Designing a minibinder against a PAS domain-containing protein

The target is a PAS domain-containing protein from Pseudomonadota.

Target sequence: MQSFDAISTAALHGMDDAGLDALSYGVIGLDRNGLVVVYNATEAALAGLSRSRVVGGQFFDNIAQCMNNFMVAQRFEDEPELDAVIDFVLTLRMKPTPVKLRLLQTRDVPLRYVLVERDLAGR

Starting binder sequence: GISAEELEFLAENASLDEFLDLYHSFVQLVPHPENGKPITEEHVKLAKRILEVLEEKGVEDPDILRNIRELIERLERAYREQNQ

Computed backbone of the complex, before any changes:
Amino acid sequence: MQSFDAISTAALHGMDDAGLDALSYGVIGLDRNGLVVVYNATEAALAGLSRSRVVGGQFFDNIAQCMNNFMVAQRFEDEPELDAVIDFVLTLRMKPTPVKLRLLQTRDVPLRYVLVERDLAGR
Amino acid sequence: GISAEELEFLAENASLDEFLDLYHSFVQLVPHPENGKPITEEHVKLAKRILEVLEEKGVEDPDILRNIRELIERLERAYREQNQ
């Protein structure tokens, strides 16, 4: 099950780059220190940020400061087992964009995931 | 920041979409402990008031309502833990 709502943390971790790039939604994978390890082609295209400039960067501090708050970043510190869908407005590159974020973390997978779905059907 | 006075003005005068802009702004302005700013009683009160207004304006999206209710619970817990 590869849909935005149904994909698991383990399934994401087991995908190669081609599989991640084929997903219709953005995928951001962070290590436990907040460095970007995964940034799929869908997110790079829709955010207007190249994978080469993002991977290895500090995500919440330097790339997506709009998520560096109690609503998003703090959840990863508070919840070692996390699966939450959040309505949010991205302000990457100063372009407000309504999205759904899905925040995923489990104890047995080394990466934290932020999934981004931009097609919100006029809401 | 968002003041209680600004919230009540928008509650009475704004469309649902304009009030949702307030909610999203509020969400982004709530700090987390690593930023060195504590969760305050006002954060909790404003979040609760935002939920009331969203319900009064007829928000039907269950994700929005669930998100703000969960945020309120998390804010309450953080505030309690800071005050022990």

All structures and outcomes here are computed predictions, and none has been tested by experiment.

Trial 1. What does the substitution H24→Q, in the binder's second helix, do to the starting design?

Result: The modelled interface deteriorates sharply. H24 rests against target D87, F88 and V89, and with glutamine there the binder cannot be placed reliably. The flat histidine ring may supply packing that this design needs. The starting design remains the current lead.

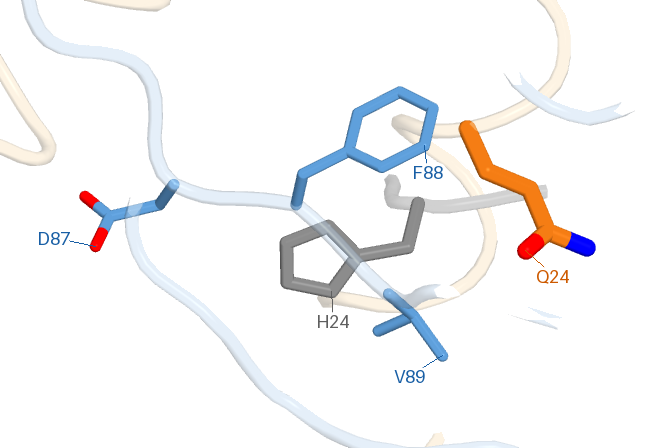
H24→Q overlaid on the earlier pose, with the old side chain gray, the new one orange and target D87, F88 and V89 blue. The close-ups each come from a single predicted structure, whose polar contacts are dashed; some don't hold up in repeat predictions, and the text doesn't count them.

Trial 2. What happens with H24→Q + V27→F + H32→R + N35→Q, spanning helix 2 and the following loop?

Result: The combination comes out ahead in the prediction and becomes the current lead. R32 keeps the histidine's hydrogen bonds to target N68 and Q74 and extends its packing to A73, while position 35 still only grazes N68. In the helix, Q24 packs only against target D87 and F27 only against M71, and binder D63 loses its salt bridge to target K100. Binder D61 no longer sits near the like charge of target D87.

These mixed changes do not clearly explain the gain, and no single substitution can take credit. They do show that Q24, harmful alone in the prediction, can be accommodated in a different setting.

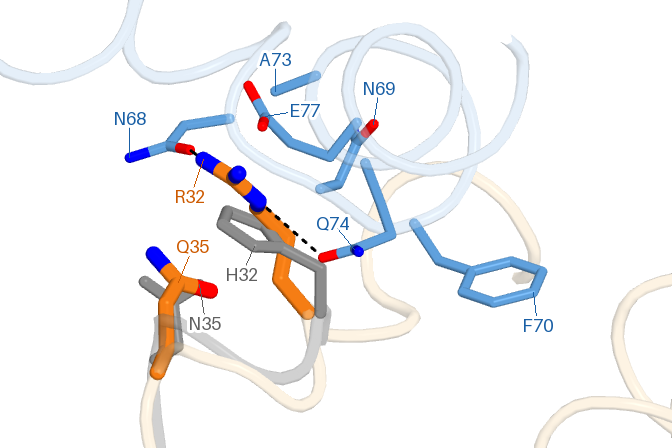
H32→R + N35→Q beside target N68, N69, A73 and Q74.

Trial 3. How does the current lead respond to Q24→H + Q35→N + N67→D + R74→E, which pairs two reversions with two acids in helix 4?

Result: This set is computed to be strongly unfavorable, leaving no dependable binding position. In the current lead, R74 forms salt bridges with target D78 and E79 and a hydrogen bond to the F70 backbone. Glutamate would face those acids with a repelling charge. Aspartate at 67 would also lack the amide that probably donates a hydrogen bond to the backbone of target V85. Either could contribute, as could the reversions.

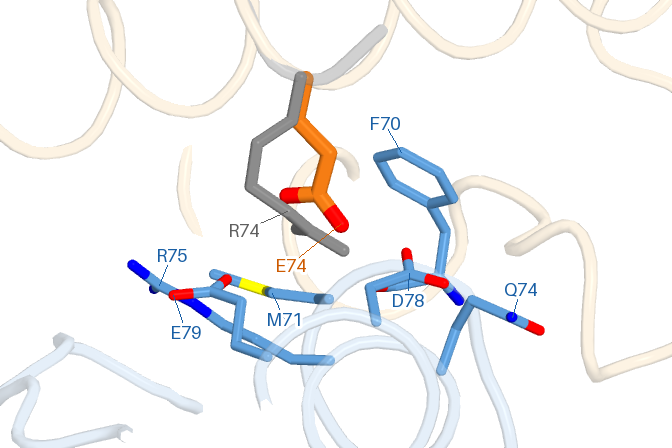
R74→E overlaid on the earlier pose, near target F70, R75, D78 and E79.

Trial 4. What about Y23→L + Q28→N + R74→K + A78→D, in helices 2 and 4?

Result: The variant falls far behind in the prediction, and its placement is uncertain. Lysine keeps the charge at 74 but lacks arginine's broad hydrogen-bonding group. Asparagine shortens Q28, which reaches target F88 and the V89 backbone, and aspartate puts a charge where A78 touches target F70. Y23 has no consistent target contact. The effects cannot be separated.

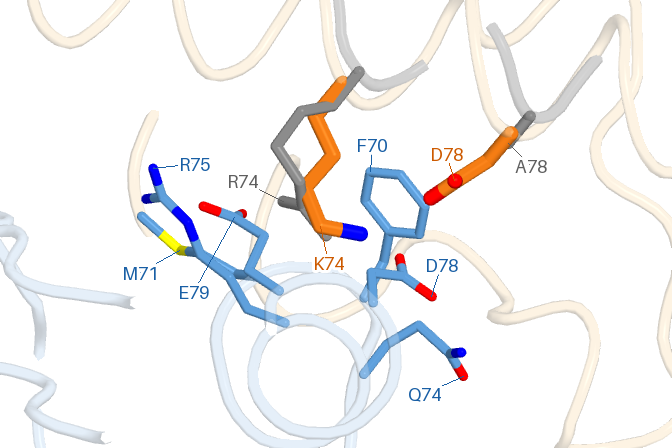
R74→K + A78→D overlaid on the earlier pose, near target F70, D78 and E79.

Trial 5. Does lengthening a helix 4 side chain with N67→Q matter?

Result: It is predicted to diminish binding greatly, and no trustworthy complex emerges. Binder N67 hydrogen-bonds to the backbone of V85 in a target strand. Glutamine offers the same amide one carbon farther out, which suggests that reach matters here as well as chemistry.

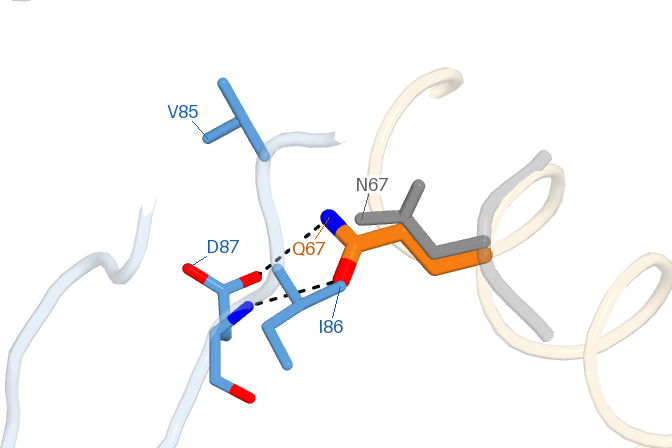
N67→Q beside target V85, I86 and D87.

Trial 6. What follows from F27→Y + Q28→A + P31→I + E34→D, in helix 2 and the loop?

Result: The modelled interface deteriorates severely, with no settled arrangement of the partners. Alanine removes most of the side chain that Q28 lays against target F88, and tyrosine adds a hydroxyl to the ring touching target M71. Isoleucine releases the backbone constraint of P31, while aspartate keeps a negative charge near target E77. Any of these may share the blame.

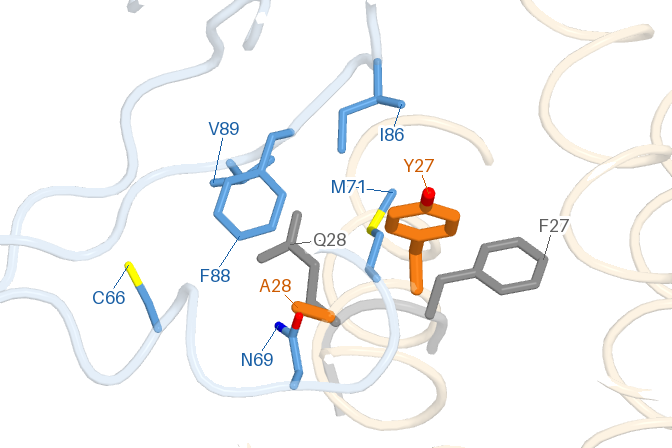
F27→Y + Q28→A overlaid on the earlier pose, near target N69, M71, F88 and V89.

Trial 7. How does F27→K, an exchange of a ring for a charged chain in helix 2, fare?

Result: It is predicted to boost binding and joins the current lead. K27 still lies against target M71 and adds a hydrogen bond to the D87 backbone. Lysine probably suits this spot because its carbon chain can cover methionine while its amine reaches a carbonyl. In the loop, binder P33 gains contact with target F70, and binder E34 gains packing against target E77 and a backbone hydrogen bond to Q74.

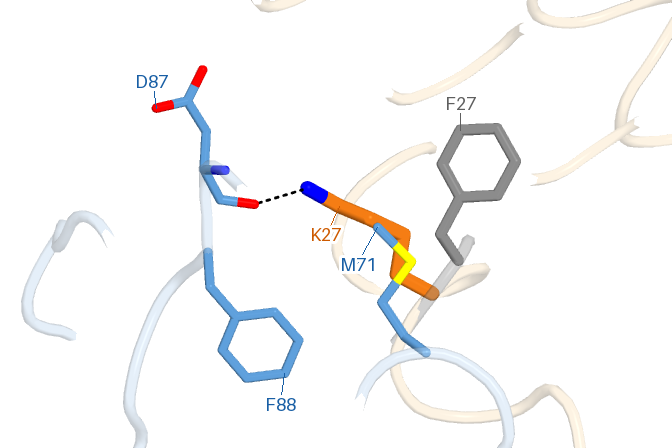
F27→K beside target M71, D87 and F88.

Trial 8. What is the effect of K27→N + P31→L + D63→S + R74→H, spread over helix 2, the loop and helix 4?

Result: Together they are predicted to be very harmful, and the binder finds no convincing position. Asparagine may be too short to span target M71 and D87. Serine cannot keep the salt bridge from binder D63 to target K100, which is present again in the current lead. Histidine, short and mostly neutral, seems a poor partner for target D78 and E79. The loop also loses P31, so the cause is unresolved.

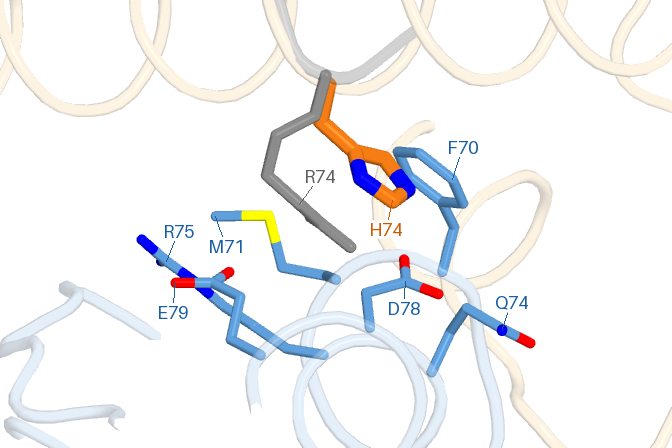
R74→H overlaid on the earlier pose, near target F70, R75, D78 and E79.

Trial 9. What does D21→L in helix 2 do?

Result: The prediction is essentially unchanged, and the substitution is not kept. Neither side chain touches the target consistently, so leucine presumably has nothing to cover. Small rearrangements occur elsewhere: binder Q24 takes over from K27 in bonding to the target D87 backbone, and the loop gives up some contact with target F70 and Q74.

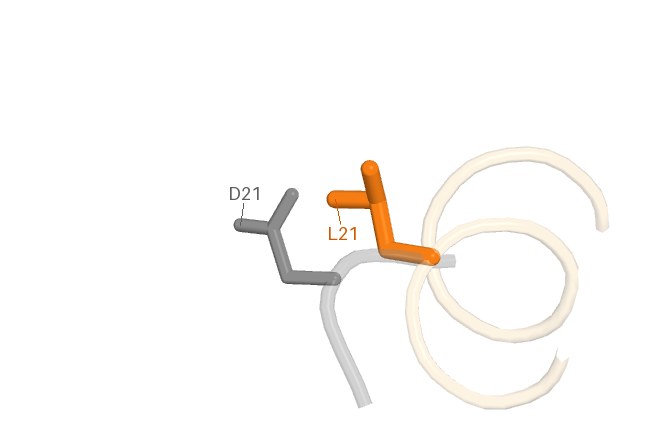
D21→L, with no target residue near enough to be drawn.

Trial 10. How does helix 4 take I64→M + L71→W?

Result: The pair comes out far behind in the prediction, without a reliable docking arrangement. In the current lead, L71 nestles against target F70 and M71, whereas I64 only brushes target D87. Crowding by the much larger tryptophan is a plausible cause, though methionine is not ruled out.

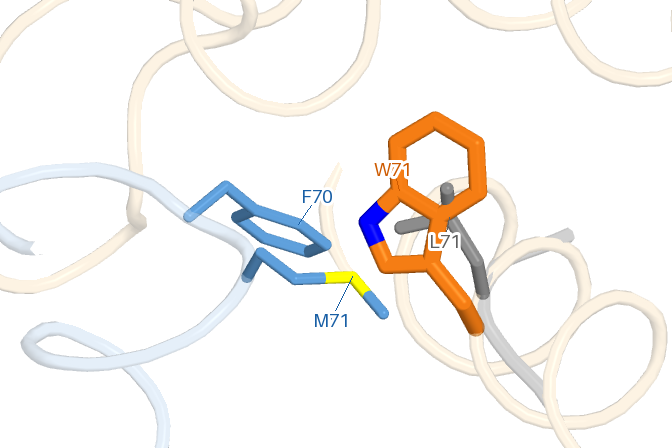
L71→W overlaid on the earlier pose, near target F70 and M71.

Trial 11. What happens when the loop carries R32→T?

Result: The change is computed to be highly unfavorable, and the binding geometry becomes uncertain. R32 stretches across target N68, N69, A73 and Q74, hydrogen-bonding to N68 and Q74. Short, branched threonine probably cannot cover this largely polar patch as arginine or the original histidine can.

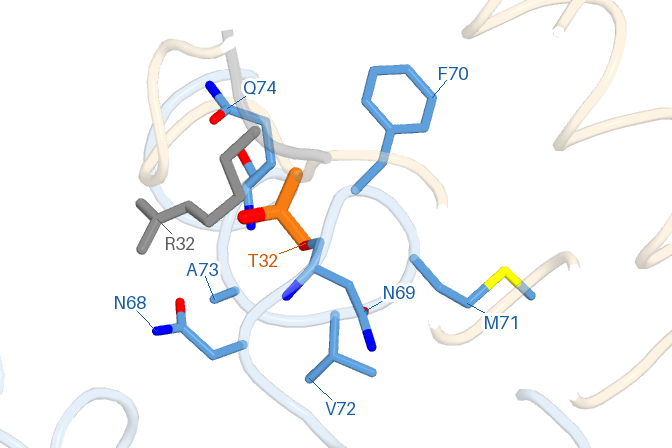
R32→T overlaid on the earlier pose, near target N68, N69, A73 and Q74.

Trial 12. How does L75→F in helix 4 compare with the current lead?

Result: It comes out behind in the prediction. Both side chains touch target F70, but the variant loses hydrogen bonds from binder K27, E34 and N67 to target D87, Q74 and V85, respectively. New contacts from binder Q24 and Q28 apparently do not compensate. The bulkier ring may nudge the binder out of position.

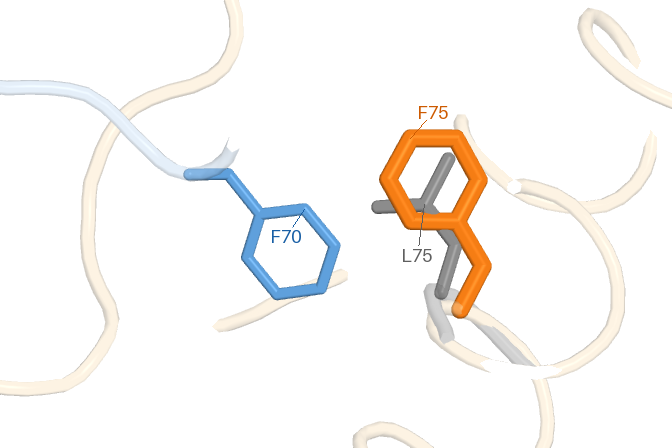
L75→F beside target F70.

Trial 13. What does the loop substitution E34→D do by itself?

Result: The modelled interface improves, giving a new current lead. D34 keeps the backbone hydrogen bond to target Q74 and now packs against Q74 instead of E77, although binder R32 loses its own bond to Q74. The shorter acid may fit more comfortably, but it remains near the negative charge of E77, so relief of repulsion is not established. Its presence in trial 6 shows how a group can conceal a useful substitution.

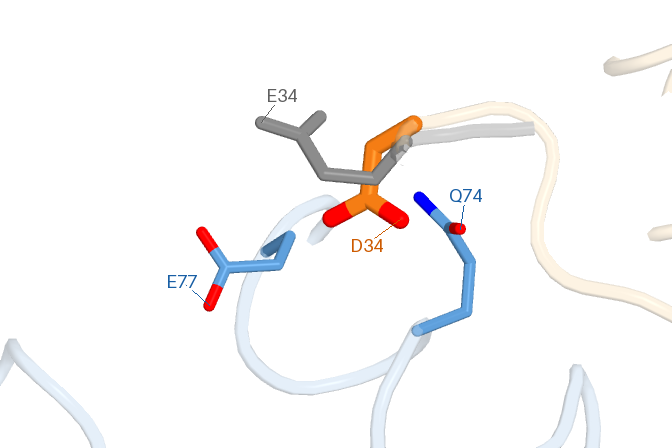
E34→D beside target Q74 and E77.

Trial 14. What comes of P31→M in the same loop?

Result: Predicted binding diminishes steeply, and no well-defined complex is found. P31 only skims target F70, so direct contact does not explain the loss. Proline may instead shape the loop so that binder V30 and R32 meet the target. Trials 6 and 8, which also replace it, fit this reading.

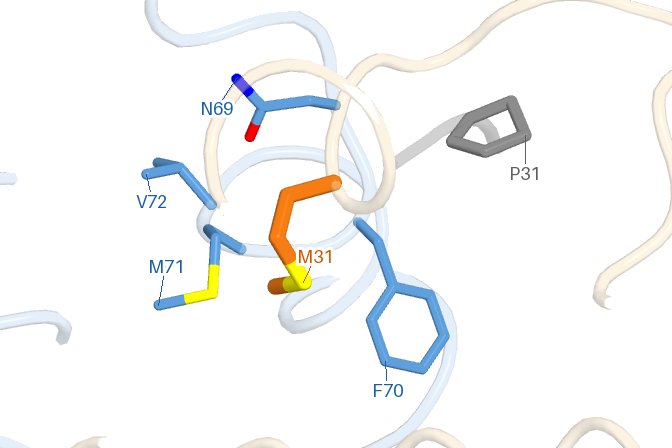
P31→M overlaid on the earlier pose, near target N69, F70, M71 and V72.

Trial 15. Where does A78→Y in helix 4 leave the design?

Result: It is predicted to be harmless but no real help, so alanine stays. Tyrosine keeps the contact with target F70 and adds hydrogen bonds to target Q74 and D78. Meanwhile binder R74 loses its salt bridge to target E79, which may cancel the gain.

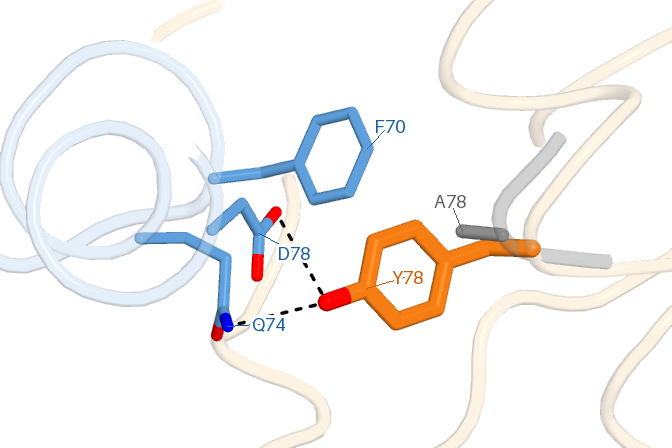
A78→Y beside target F70, Q74 and D78.

Trial 16. What do Q28→Y + V30→Q do where helix 2 meets the loop?

Result: The pair is computed to be favorable and is carried into the current lead. Y28 preserves the hydrogen bonds to target N69 and the V89 backbone, and widens its packing from F88 to include C66 and T91. Q30, like valine, rests on target F70 and pairs with its backbone. Nearby, binder K27 gains contact with target F88, while binder Q24 and P31 gain hydrogen bonds to the backbones of target V89 and F70, respectively. The broad ring is an appealing explanation, but neither substitution is tested alone.

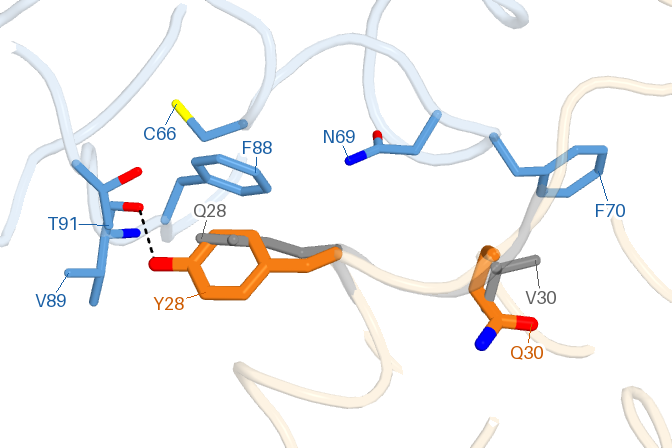
Q28→Y + V30→Q beside target C66, N69, F70, F88, V89 and T91.

Trial 17. How does Y28→V in helix 2 fare?

Result: The modelled interface deteriorates, and tyrosine is retained. V28 keeps its backbone hydrogen bond to target N69 but loses the packing against C66, F88 and T91 and the bond to V89. Binder K27 also parts from F88. This supports the idea that position 28 needs a long reach.

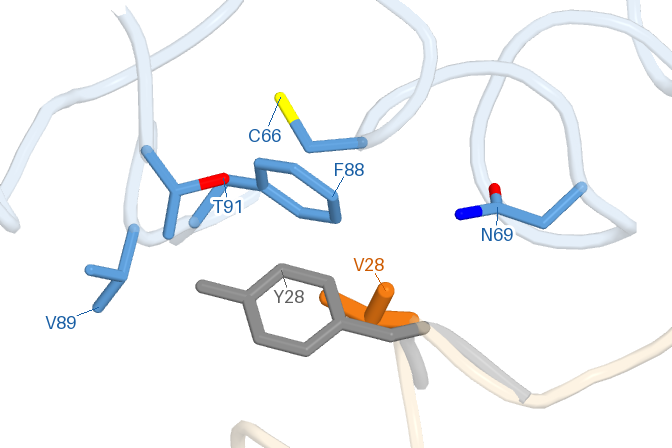
Y28→V beside target C66, N69, F88, V89 and T91.

The best design overall is that of trial 16, which comes out far ahead of the start in the prediction and has a confidently modelled interface. It carries H24→Q + V27→K + Q28→Y + V30→Q + H32→R + E34→D + N35→Q.

Final binder sequence: GISAEELEFLAENASLDEFLDLYQSFKYLQPRPDQGKPITEEHVKLAKRILEVLEEKGVEDPDILRNIRELIERLERAYREQNQ

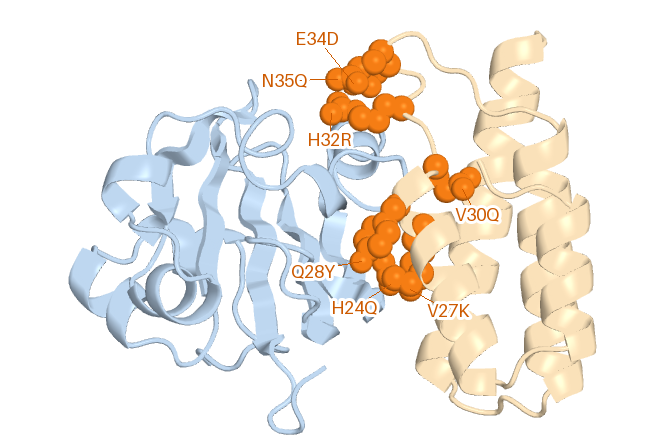
The whole final complex, with the target pale blue, the binder pale orange and side chains that differ from the start as orange spheres.

The predictions favor a binder that surrounds the target's F70 and M71 loop with modest nonpolar side chains, here I39, L71, L75 and A78, while binder positions 30 and 31 pair with the F70 backbone. Along target V85 to V89, they favor side chains of the appropriate reach: lysine at 27, a large tyrosine at 28 and a short asparagine at 67. In the binder loop they prefer proline at 31, a long hydrogen-bonding residue such as arginine at 32, and aspartate over glutamate at 34. Arginine at 74 complements target D78 and E79, and every variant replacing it falls far behind, though always with other substitutions present.

The predictions argue against replacing P31, shortening 28 or 32, lengthening 67, or adding aromatic bulk at 75 and possibly 71. Extra hydrogen bonds from 78 and a nonpolar side chain at 21 bring no clear predicted benefit.